Refining a minibinder against the dioxygenase AlkB

A surface that mixes exposed hydrophobic side chains with charged ones poses a double problem: a binder has to cover the oily groups without stranding the charges away from water or a partner. The site considered here, on the alpha-ketoglutarate-dependent dioxygenase AlkB from Fluviicola sp., was such a surface, with aromatic and aliphatic residues sharing its strands and loops with several lysines.

The target sequence was: MLQFPNAQLYFQTDFLSREESNELYQYLIAAMPWENQQITLFGKTFPCPRLEAFFAADGLTYGYSGNRLTTNSFTPVLAALKKRVEEKAGTDFNAVLVNYYRDGNDSNGWHADNEKELGKNPIIASVSLGETRRFDLKHNSLDLKKQFYLSAGSLLIMAGETQHFWKHQLPKSKKVTTGRINLTFRKIK

The starting design, a helical minibinder of 93 residues, was: MDEVKEEFRKLADEEGIEDEETIQEMMEILAELYKGRNKKPPKRLRRRGQKFLFRYFGIDLSDKEMAEFMKEVVEYLEDPLRRRRRRRRRRRR

Here is the predicted structure of the unmutated complex.
């Protein structure tokens, strides 16, 4: 447990073994129903700098930037991983957003996981596979910053007031030439 | 004045941009771009725009593409402002 104002963070570098994480990575690359969402700025549309796949329990939807991802049913592989993540997080989850960053040109800008359907003080659990990527957190009002290097097989849990007071990003990196998958487990209310 | 800043903040909301640092950077770029809209944007502003899009959205534009996009942004900004001003004049009759 790291001590920062308005944050509850748990980070474990070896949540999955090397073999487990490699096998899962290769499987997900081939098996996920990847979607390439769009970003519209001032009437011009650009491809979102990542691929995404969304899984949830019956009839749940989850949209951002005006788009709605196709909702897929949990597969046995994803359900098994969800159970392991729930044991560490101490809560159940009913959705996972899977992000594929194909190389260092893919990214995710500054944001918080604070949509209304996630409720107050959501618990967000993130499993990382493939290439190590830098993950930045910054406090909304205090001059406080934190960086994680999210390596294959690692688990990051963000809980408590974190999504209300902190934003996070996965910045571009020209040095990175291989892909990263992130599975972000959420509880949609 | 405050009306121009409020319009840019509304645009940020429409684009789903919630990060205050991102919003402030965008507003500064747009304000300078709009102020100088009758001239080609200076190289420094185009570079700032390129860095902004890359840093916050992962969009990688060449200098030529950024210059063209900035022209499109000016046209976009002028349309809503012109329509709002025309509606105010009609209602005052």
């Amino acid at each position: 447990m790291l001590q920062f104002p308005n944050a509850q963070l748990y980070f474990q570098t070896d949540f999955l073994s090397r073999e487990e994480s490699n096998e899962l990575y290769q499987y997900l690359i081939a098996a996920m129903p990847w979607e390439n969402q769009q970003i519209t700025l001032f009437g011009k549309t650009f491809p979102c700098p990542r691929l995404e796949a969304f899984f949830a329990a019956d009839g749940l939807t989850y949209g951002y930037s005006g788009n709605r991802l196709t909702t897929n049913s949990f597969t046995p592989v994803l359900a098994a991983l969800k159970k392991r993540v729930e044991e560490k997080a101490g809560t159940d989850f009913n959705a996972v957003l899977v992000n594929y960053y194909r190389d260092g040109n893919d990214s995710n800008g500054w944001h918080a996981d604070n949509e209304k359907e996630l409720g107050k003080n959501p618990i967000i659990a993130s499993v990382s596979l493939g290439e190590t990527r830098r993950f930045d957190l910054k406090h909304n009002s205090l001059d406080l910053k934190k960086q994680f290097y999210l390596s294959a097989g690692s688990l990051l849990i963000m809980a408590g007031e974190t999504q209300h007071f902190w934003k996070h990003q996965l910045p571009k990196s020209k040095k990175v030439t291989t892909g990263r998958i992130n599975l972000t487990f959420r509880k949609i209310k | 004045m405050d009306e121009v800043k409020e319009e840019f903040r509304k645009l940020a909301d429409e684009e789903g941009i919630e990060d205050e640092e991102t919003i402030q950077e965008m507003m500064e770029i747009l304000a300078e771009l709009y102020k100088g809209r009758n001239k080609k944007p200076p190289k420094r502003l185009r570079r700032r725009g390129q860095k902004f899009l890359f840093r916050y959205f992962g969009i990688d534009l060449s200098d030529k593409e950024m210059a063209e996009f900035m022209k499109e942004v000016v046209e976009y900004l002028e349309d809503p402002l012109r329509r709002r001003r025309r509606r105010r004049r009609r209602r005052r009759r």

Nothing was tested at the bench; all structures and effects on binding were computed predictions.

In the starting complex, the binder's Leu11, Met26, Leu30, Val73 and Tyr76 surrounded Phe42, on a target loop. Binder Phe57 rested against target Leu41, while binder Ile59 and Phe69 met target Phe46. Each trial altered the best design so far and was judged against it. All substitutions were in the binder.

Trial 1. Changing glutamate 21 to glutamine, in the second helix, was predicted to leave affinity for AlkB about where it started. The glutamate had formed a salt bridge with target Lys138, whereas the neutral amide hydrogen-bonded to the backbone of target Asn140. Binder Gly58 also lost its backbone hydrogen bond to target Lys172. The new polar contact may have roughly offset these losses, and the starting design was retained.

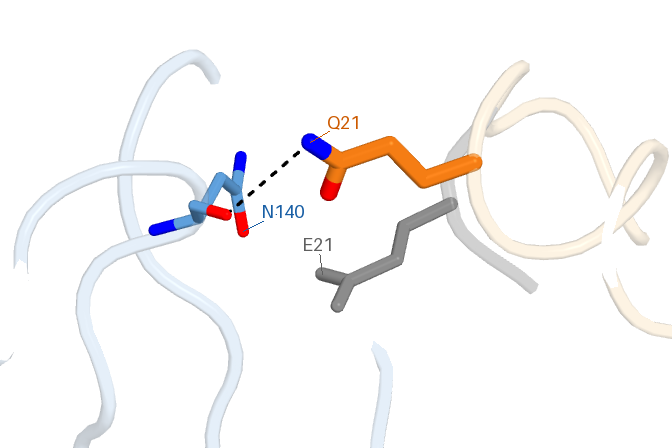
Glutamate 21 to glutamine, with the old binder overlaid on the new pose, the old side chain in gray, the new one in orange and target Asn140 in blue. Each close-up shows one of several predicted models, with close polar atoms joined by dashes; only those that persist from model to model count as bonds in the text.

Trial 2. Aspartate 19 to glutamine, in the loop after the first helix, had no appreciable effect on modelled binding. The aspartate had lain against target Lys167; the longer glutamine instead touched and hydrogen-bonded to target Asn140 as the binder shifted. This looked like an even exchange of partners, and it was not kept.

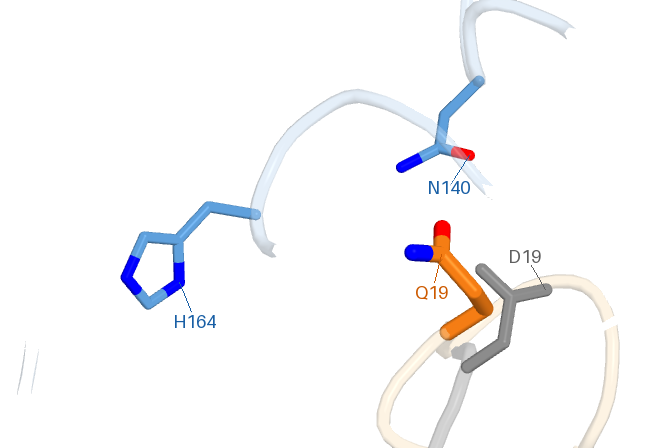
Aspartate 19 to glutamine near target Asn140 and His164, with the old binder overlaid on the new pose.

Trial 3. Our calculations indicated that phenylalanine 57 to alanine, in the third helix, disfavored complex formation. The ring had covered target Leu41, and with only a methyl group left, the binder could no longer be placed reliably. There were thus no new contacts to interpret, but the loss of hydrophobic bulk was a likely cause. Phe57 stayed.

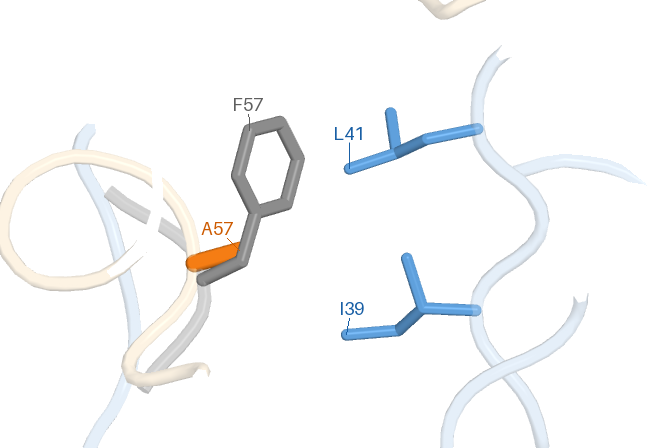
Phenylalanine 57 to alanine, shown with target Ile39 and Leu41.

Trial 4. Aspartate 19 to tyrosine, combined with phenylalanine 54 to tryptophan in the third helix, was predicted to roughly preserve affinity. Tyr19 gave up the contact with target Lys167 and found no lasting replacement, while Trp54 leaned on target Lys172 as phenylalanine had. The binder moved, separating its Glu15 from target Leu41 and its Tyr56 from target Trp110. The contacts did not explain why these losses were tolerated. Neither substitution was carried forward.

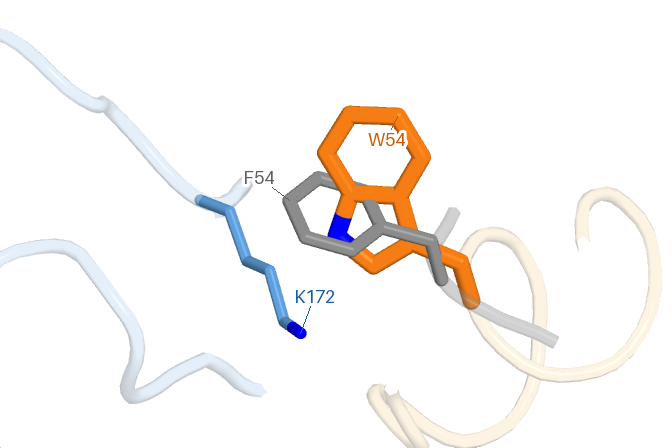
Phenylalanine 54 to tryptophan beside target Lys172.

Trial 5. Glutamate 6 to arginine and glutamate 15 to glutamine, both in the first helix, were together favorable for predicted binding. Position 6 had no stable target contact before or after. Glu15 had touched target Leu41, whereas Gln15 lay against target Phe42 and hydrogen-bonded to its backbone. In the adjusted pose, binder Phe69 reached target Leu41, although binder Gly58 lost its hydrogen bond to target Lys172. An amide can donate a hydrogen bond and is easier to bury than a carboxylate, which may have helped, but neither substitution was tried alone. The pair became part of the best design so far.

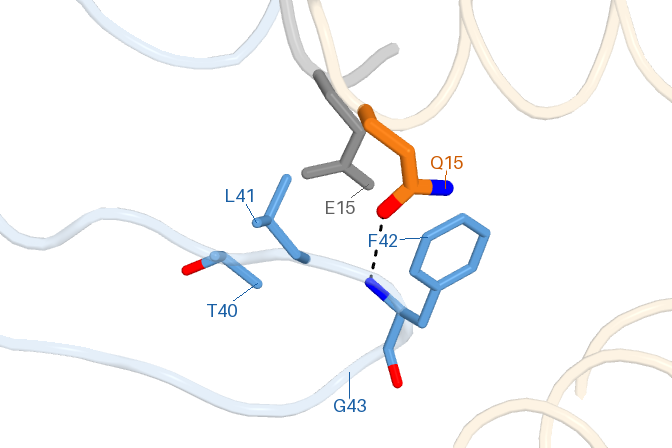
Glutamate 15 to glutamine near target Thr40, Leu41, Phe42 and Gly43, with the old binder overlaid on the new pose.

Trial 6. The calculations indicated that glutamate 21 to aspartate, with aspartate 60 to alanine in the loop after the third helix, disfavored association. In the best design so far, Glu21 now formed a salt bridge with target Lys167, and Asp60 with target Lys172. Neither replacement held a contact, and the shifted binder also drew Phe54 away from target Lys172 and Tyr76 from target Gly43. Shortening one acid and removing the other plausibly cost electrostatic attraction, though their shares could not be separated. Both were discarded.

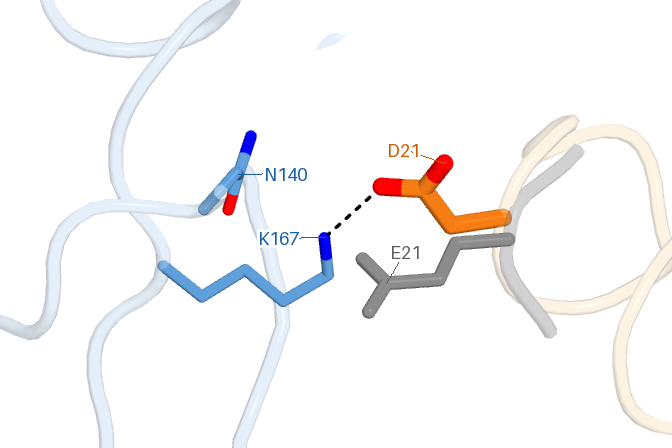
Glutamate 21 to aspartate, shown with target Asn140 and Lys167.

Trial 7. Aspartate 79 to proline, in the loop following the fourth helix, was predicted to reduce affinity relative to the best design so far. Neither residue made a persistent contact with AlkB, so the interface offered no explanation. Proline restricts the backbone and may have affected the binder's own conformation. Asp79 was retained.

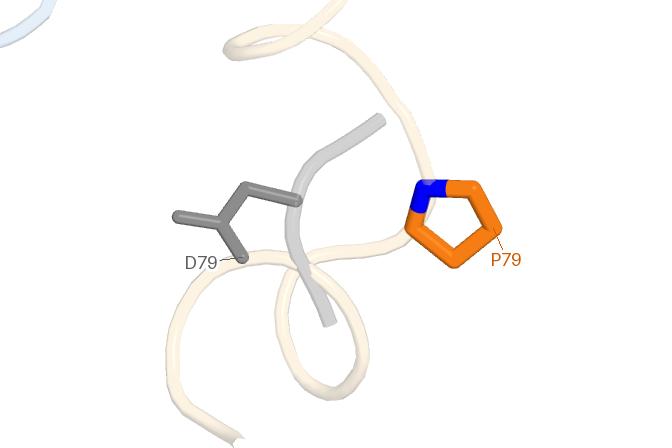
Aspartate 79 to proline, with the old binder overlaid on the new pose and no target residue close enough to draw.

Trial 8. Glutamate 21 to aspartate, this time with phenylalanine 57 to leucine, was unfavorable for modelled binding. Asp21 again failed to keep the salt bridge to target Lys167. Phe57 had been seated against target Ile39 and Leu41, but the smaller leucine only grazed these and Pro49. As the binder moved, its Arg55 lost both packing and a backbone hydrogen bond with target Trp110, and left the vicinity of target Lys138. The result agreed with trial 3 in suggesting a need for bulk at position 57, although Asp21 could also have contributed. The pair was dropped.

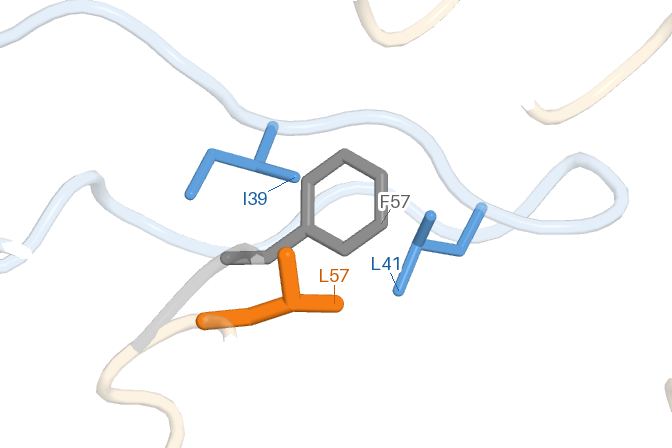
Phenylalanine 57 to leucine beside target Ile39 and Leu41.

Trial 9. Our calculations indicated that glutamate 21 to leucine was essentially neutral toward complex formation. The salt bridge to target Lys167 disappeared, and leucine merely brushed target Asn140. However, the accompanying movement took binder Arg55 away from the similarly charged target Lys138, so reduced repulsion may have balanced reduced attraction. As in trial 1, the charge at position 21 appeared dispensable, but with nothing gained, Glu21 remained.

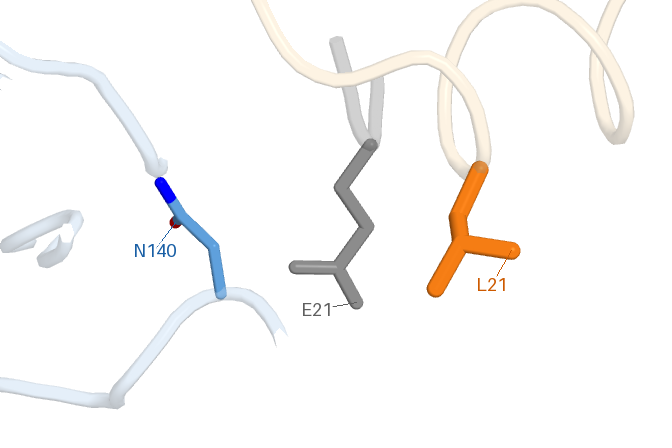
Glutamate 21 to leucine near target Asn140, with the old binder overlaid on the new pose.

Trial 10. Glycine 58 to phenylalanine, just past the third helix, was predicted to reduce affinity sharply. The glycine had been in glancing contact with target Pro49, Ser107, Gly109 and Lys172, and the variant yielded no trustworthy bound arrangement. A large ring probably could not fit where the backbone came so near the target, and the loop may also have needed glycine's conformational freedom. Gly58 was kept.

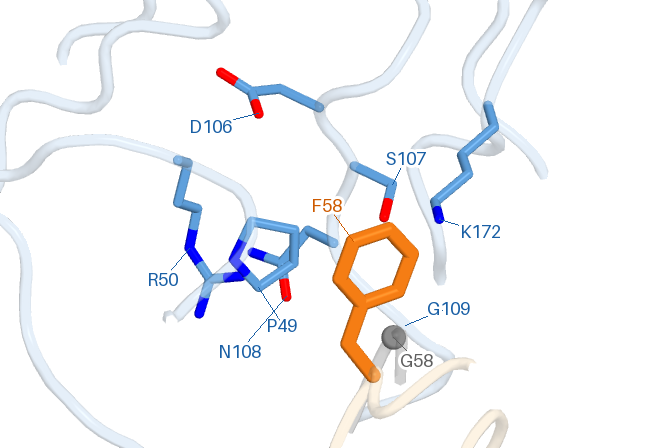
Glycine 58 to phenylalanine, with the variant overlaid on the earlier pose among target residues including Pro49, Ser107, Gly109 and Lys172.

Trial 11. Phenylalanine 54 to leucine was strongly favorable for computed binding. Both side chains rested against target Lys172, so the contacts alone did not account for the size of the gain. A compact, branched side chain may have fitted the lysine's methylene groups better than a ring, consistent with the lack of benefit when tryptophan was included in trial 4. Leu54 joined Arg6 and Gln15 in the best design so far.

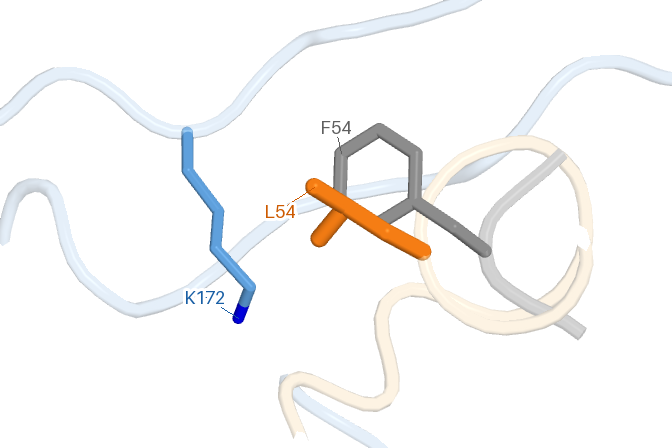
Phenylalanine 54 to leucine beside target Lys172.

Trial 12. The calculations indicated that arginine 55 to aspartate, in the third helix, favored complex formation. Aspartate gave up arginine's packing against target Trp110 but preserved the hydrogen bond between their backbones. The binder repositioned, and its Glu21 gained a salt bridge with target Lys138. Because Arg55 had sat close to that lysine in an earlier design, reversing the charge plausibly made a better match to this positive region. Asp55 was carried forward.

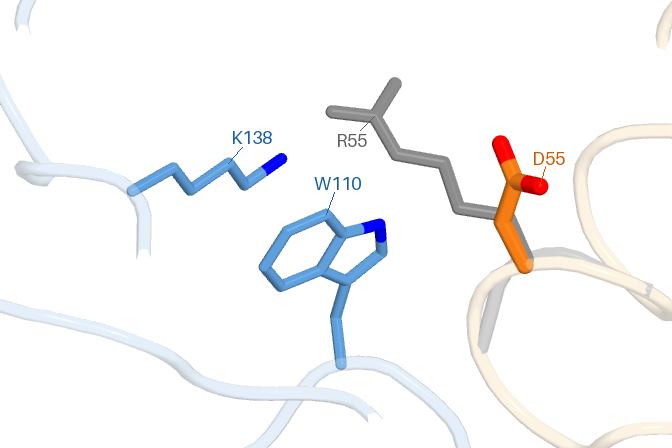
Arginine 55 to aspartate, shown with target Trp110 and Lys138.

Trial 13. Glutamine 15 to valine, together with phenylalanine 69 to valine in the fourth helix, was predicted to weaken binding greatly. Val15 touched target Leu41 instead of Phe42, and its side chain could not supply the hydrogen bond to the Phe42 backbone. Val69 still met target Lys44 and Phe46 but no longer reached Leu41. In the altered pose, binder Glu21 also lost its salt bridge to target Lys138 and its packing against Lys167. Either valine, or both, may have been too short for its site, and neither was kept.

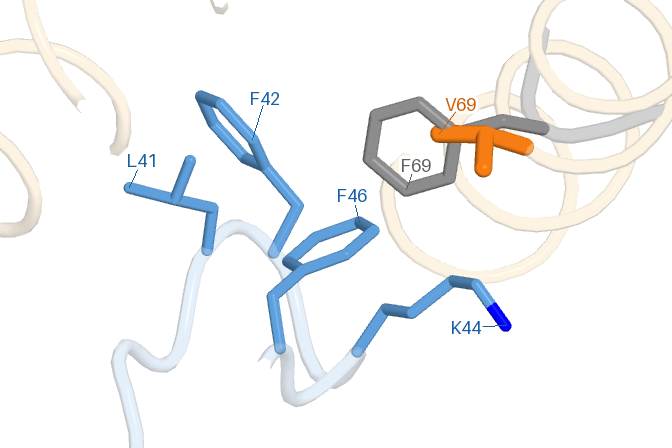
Phenylalanine 69 to valine among target Leu41, Phe42, Lys44 and Phe46.

Trial 14. Glutamate 72 to aspartate in the fourth helix, with arginine 90 to glutamine in the tail, had little effect on predicted binding. With some movement of the binder, Asp72 maintained the salt bridge to target Lys44 and also nestled against it. Arg90 had only skimmed target Ser65 and Gly66, so presumably little was lost when glutamine made no regular contact. The best design so far was unchanged.

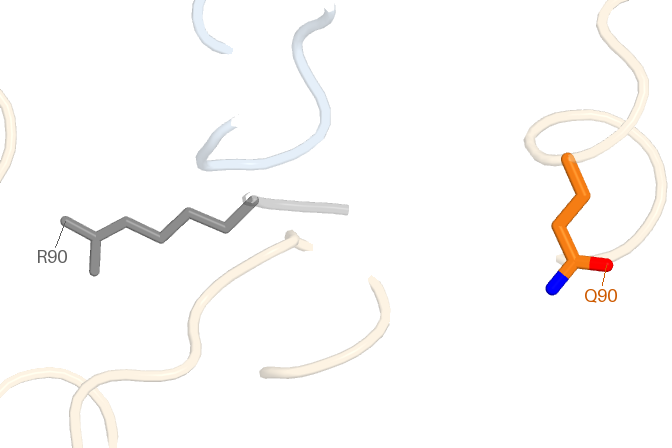
Arginine 90 to glutamine, with the old binder overlaid on the new pose and no target residue within drawing range.

Trial 15. Our calculations indicated that valine 4 to glutamate, early in the first helix, was about neutral toward association. Neither side chain engaged AlkB consistently, which probably explained the tolerance for a charge, even though the binder shifted and its Leu11 parted from target Phe42. The substitution was not adopted.

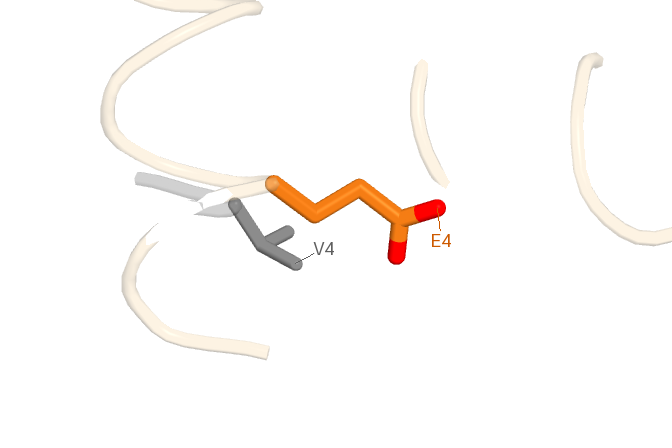
Valine 4 to glutamate, with no target residue near enough to show.

Trial 16. Aspartate 19 to asparagine was predicted to lower affinity. By this stage Asp19 formed a salt bridge with target Lys167, and the similarly sized but uncharged asparagine held no contact. The pose changed, costing binder Glu21 its salt bridge to target Lys138 and its packing against Lys167. Replacing Asp19 had been tolerated in trials 2 and 4, when it had no salt bridge to lose, so the value of its charge seemed to depend on the pose. Asp19 stayed.

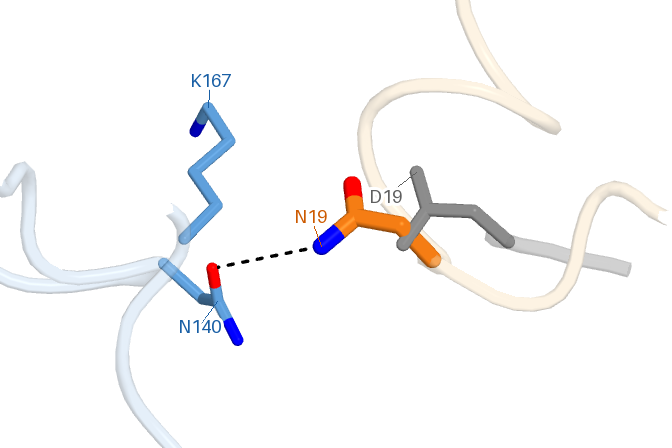
Aspartate 19 to asparagine, shown with target Asn140 and Lys167.

Trial 17. Arginine 91 to asparagine, in the tail, had no clear effect on modelled binding. Arginine had formed a salt bridge with target Glu115, whereas asparagine made only faint contact along target Tyr64 to Asn67. Binder Glu21 also lost its salt bridge to target Lys167. An ion pair on a presumably mobile tail may have contributed little in competition with water. Arg91 was retained.

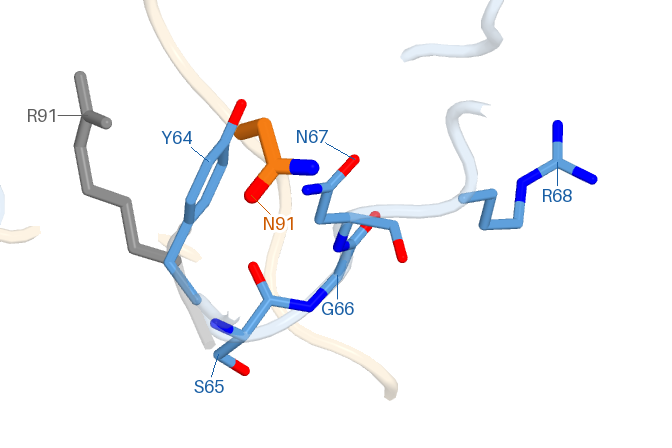
Arginine 91 to asparagine near target Tyr64 through Arg68, with the old binder overlaid on the new pose.

The best design overall came from trial 12 and combined glutamate 6 to arginine, glutamate 15 to glutamine, phenylalanine 54 to leucine and arginine 55 to aspartate. It was predicted to bind far better than the starting design, and its interface was modelled with confidence.

Its sequence was: MDEVKREFRKLADEQGIEDEETIQEMMEILAELYKGRNKKPPKRLRRRGQKFLLDYFGIDLSDKEMAEFMKEVVEYLEDPLRRRRRRRRRRRR

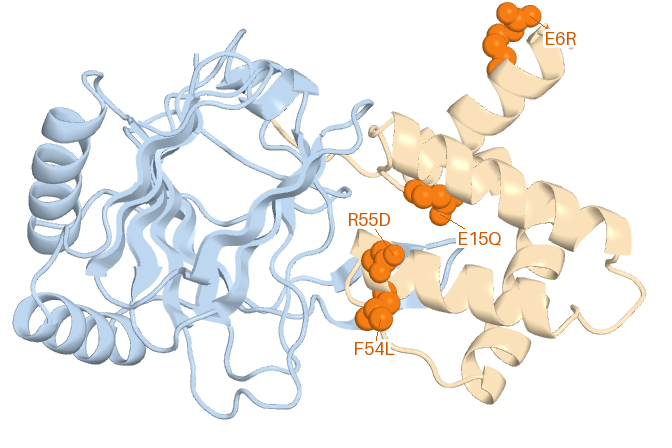
The whole final complex, with AlkB in pale blue, the binder in pale orange and the side chains that differ from the start as orange spheres.

Taken together, the predictions favored a binder that enclosed the target's hydrophobic stretch from Ile39 to Phe46. Binder Leu11, Met26, Leu30, Val73 and Tyr76 surrounded target Phe42, while binder Ile59, Leu61 and Phe69 covered target Phe46, though none of these was varied alone. A large aromatic side chain was preferred at binder position 57, against target Ile39 and Leu41. At binder position 15, an amide able to hydrogen-bond to the target backbone appeared useful, on the evidence of paired substitutions.

Around that core, the predictions favored leucine at binder position 54 against target Lys172, glycine at 58, and aspartates at 19 and 55, toward target Lys167 and Lys138. Binder position 21 accepted glutamine or leucine, and either acid at 72 paired with target Lys44. The calculations argued against shrinking binder Phe57, putting bulk at 58, restoring arginine at 55, neutralizing Asp19 once it had a salt bridge, or placing proline at 79. They also disfavored valines at 15 and 69 together, and both combinations that put aspartate at 21.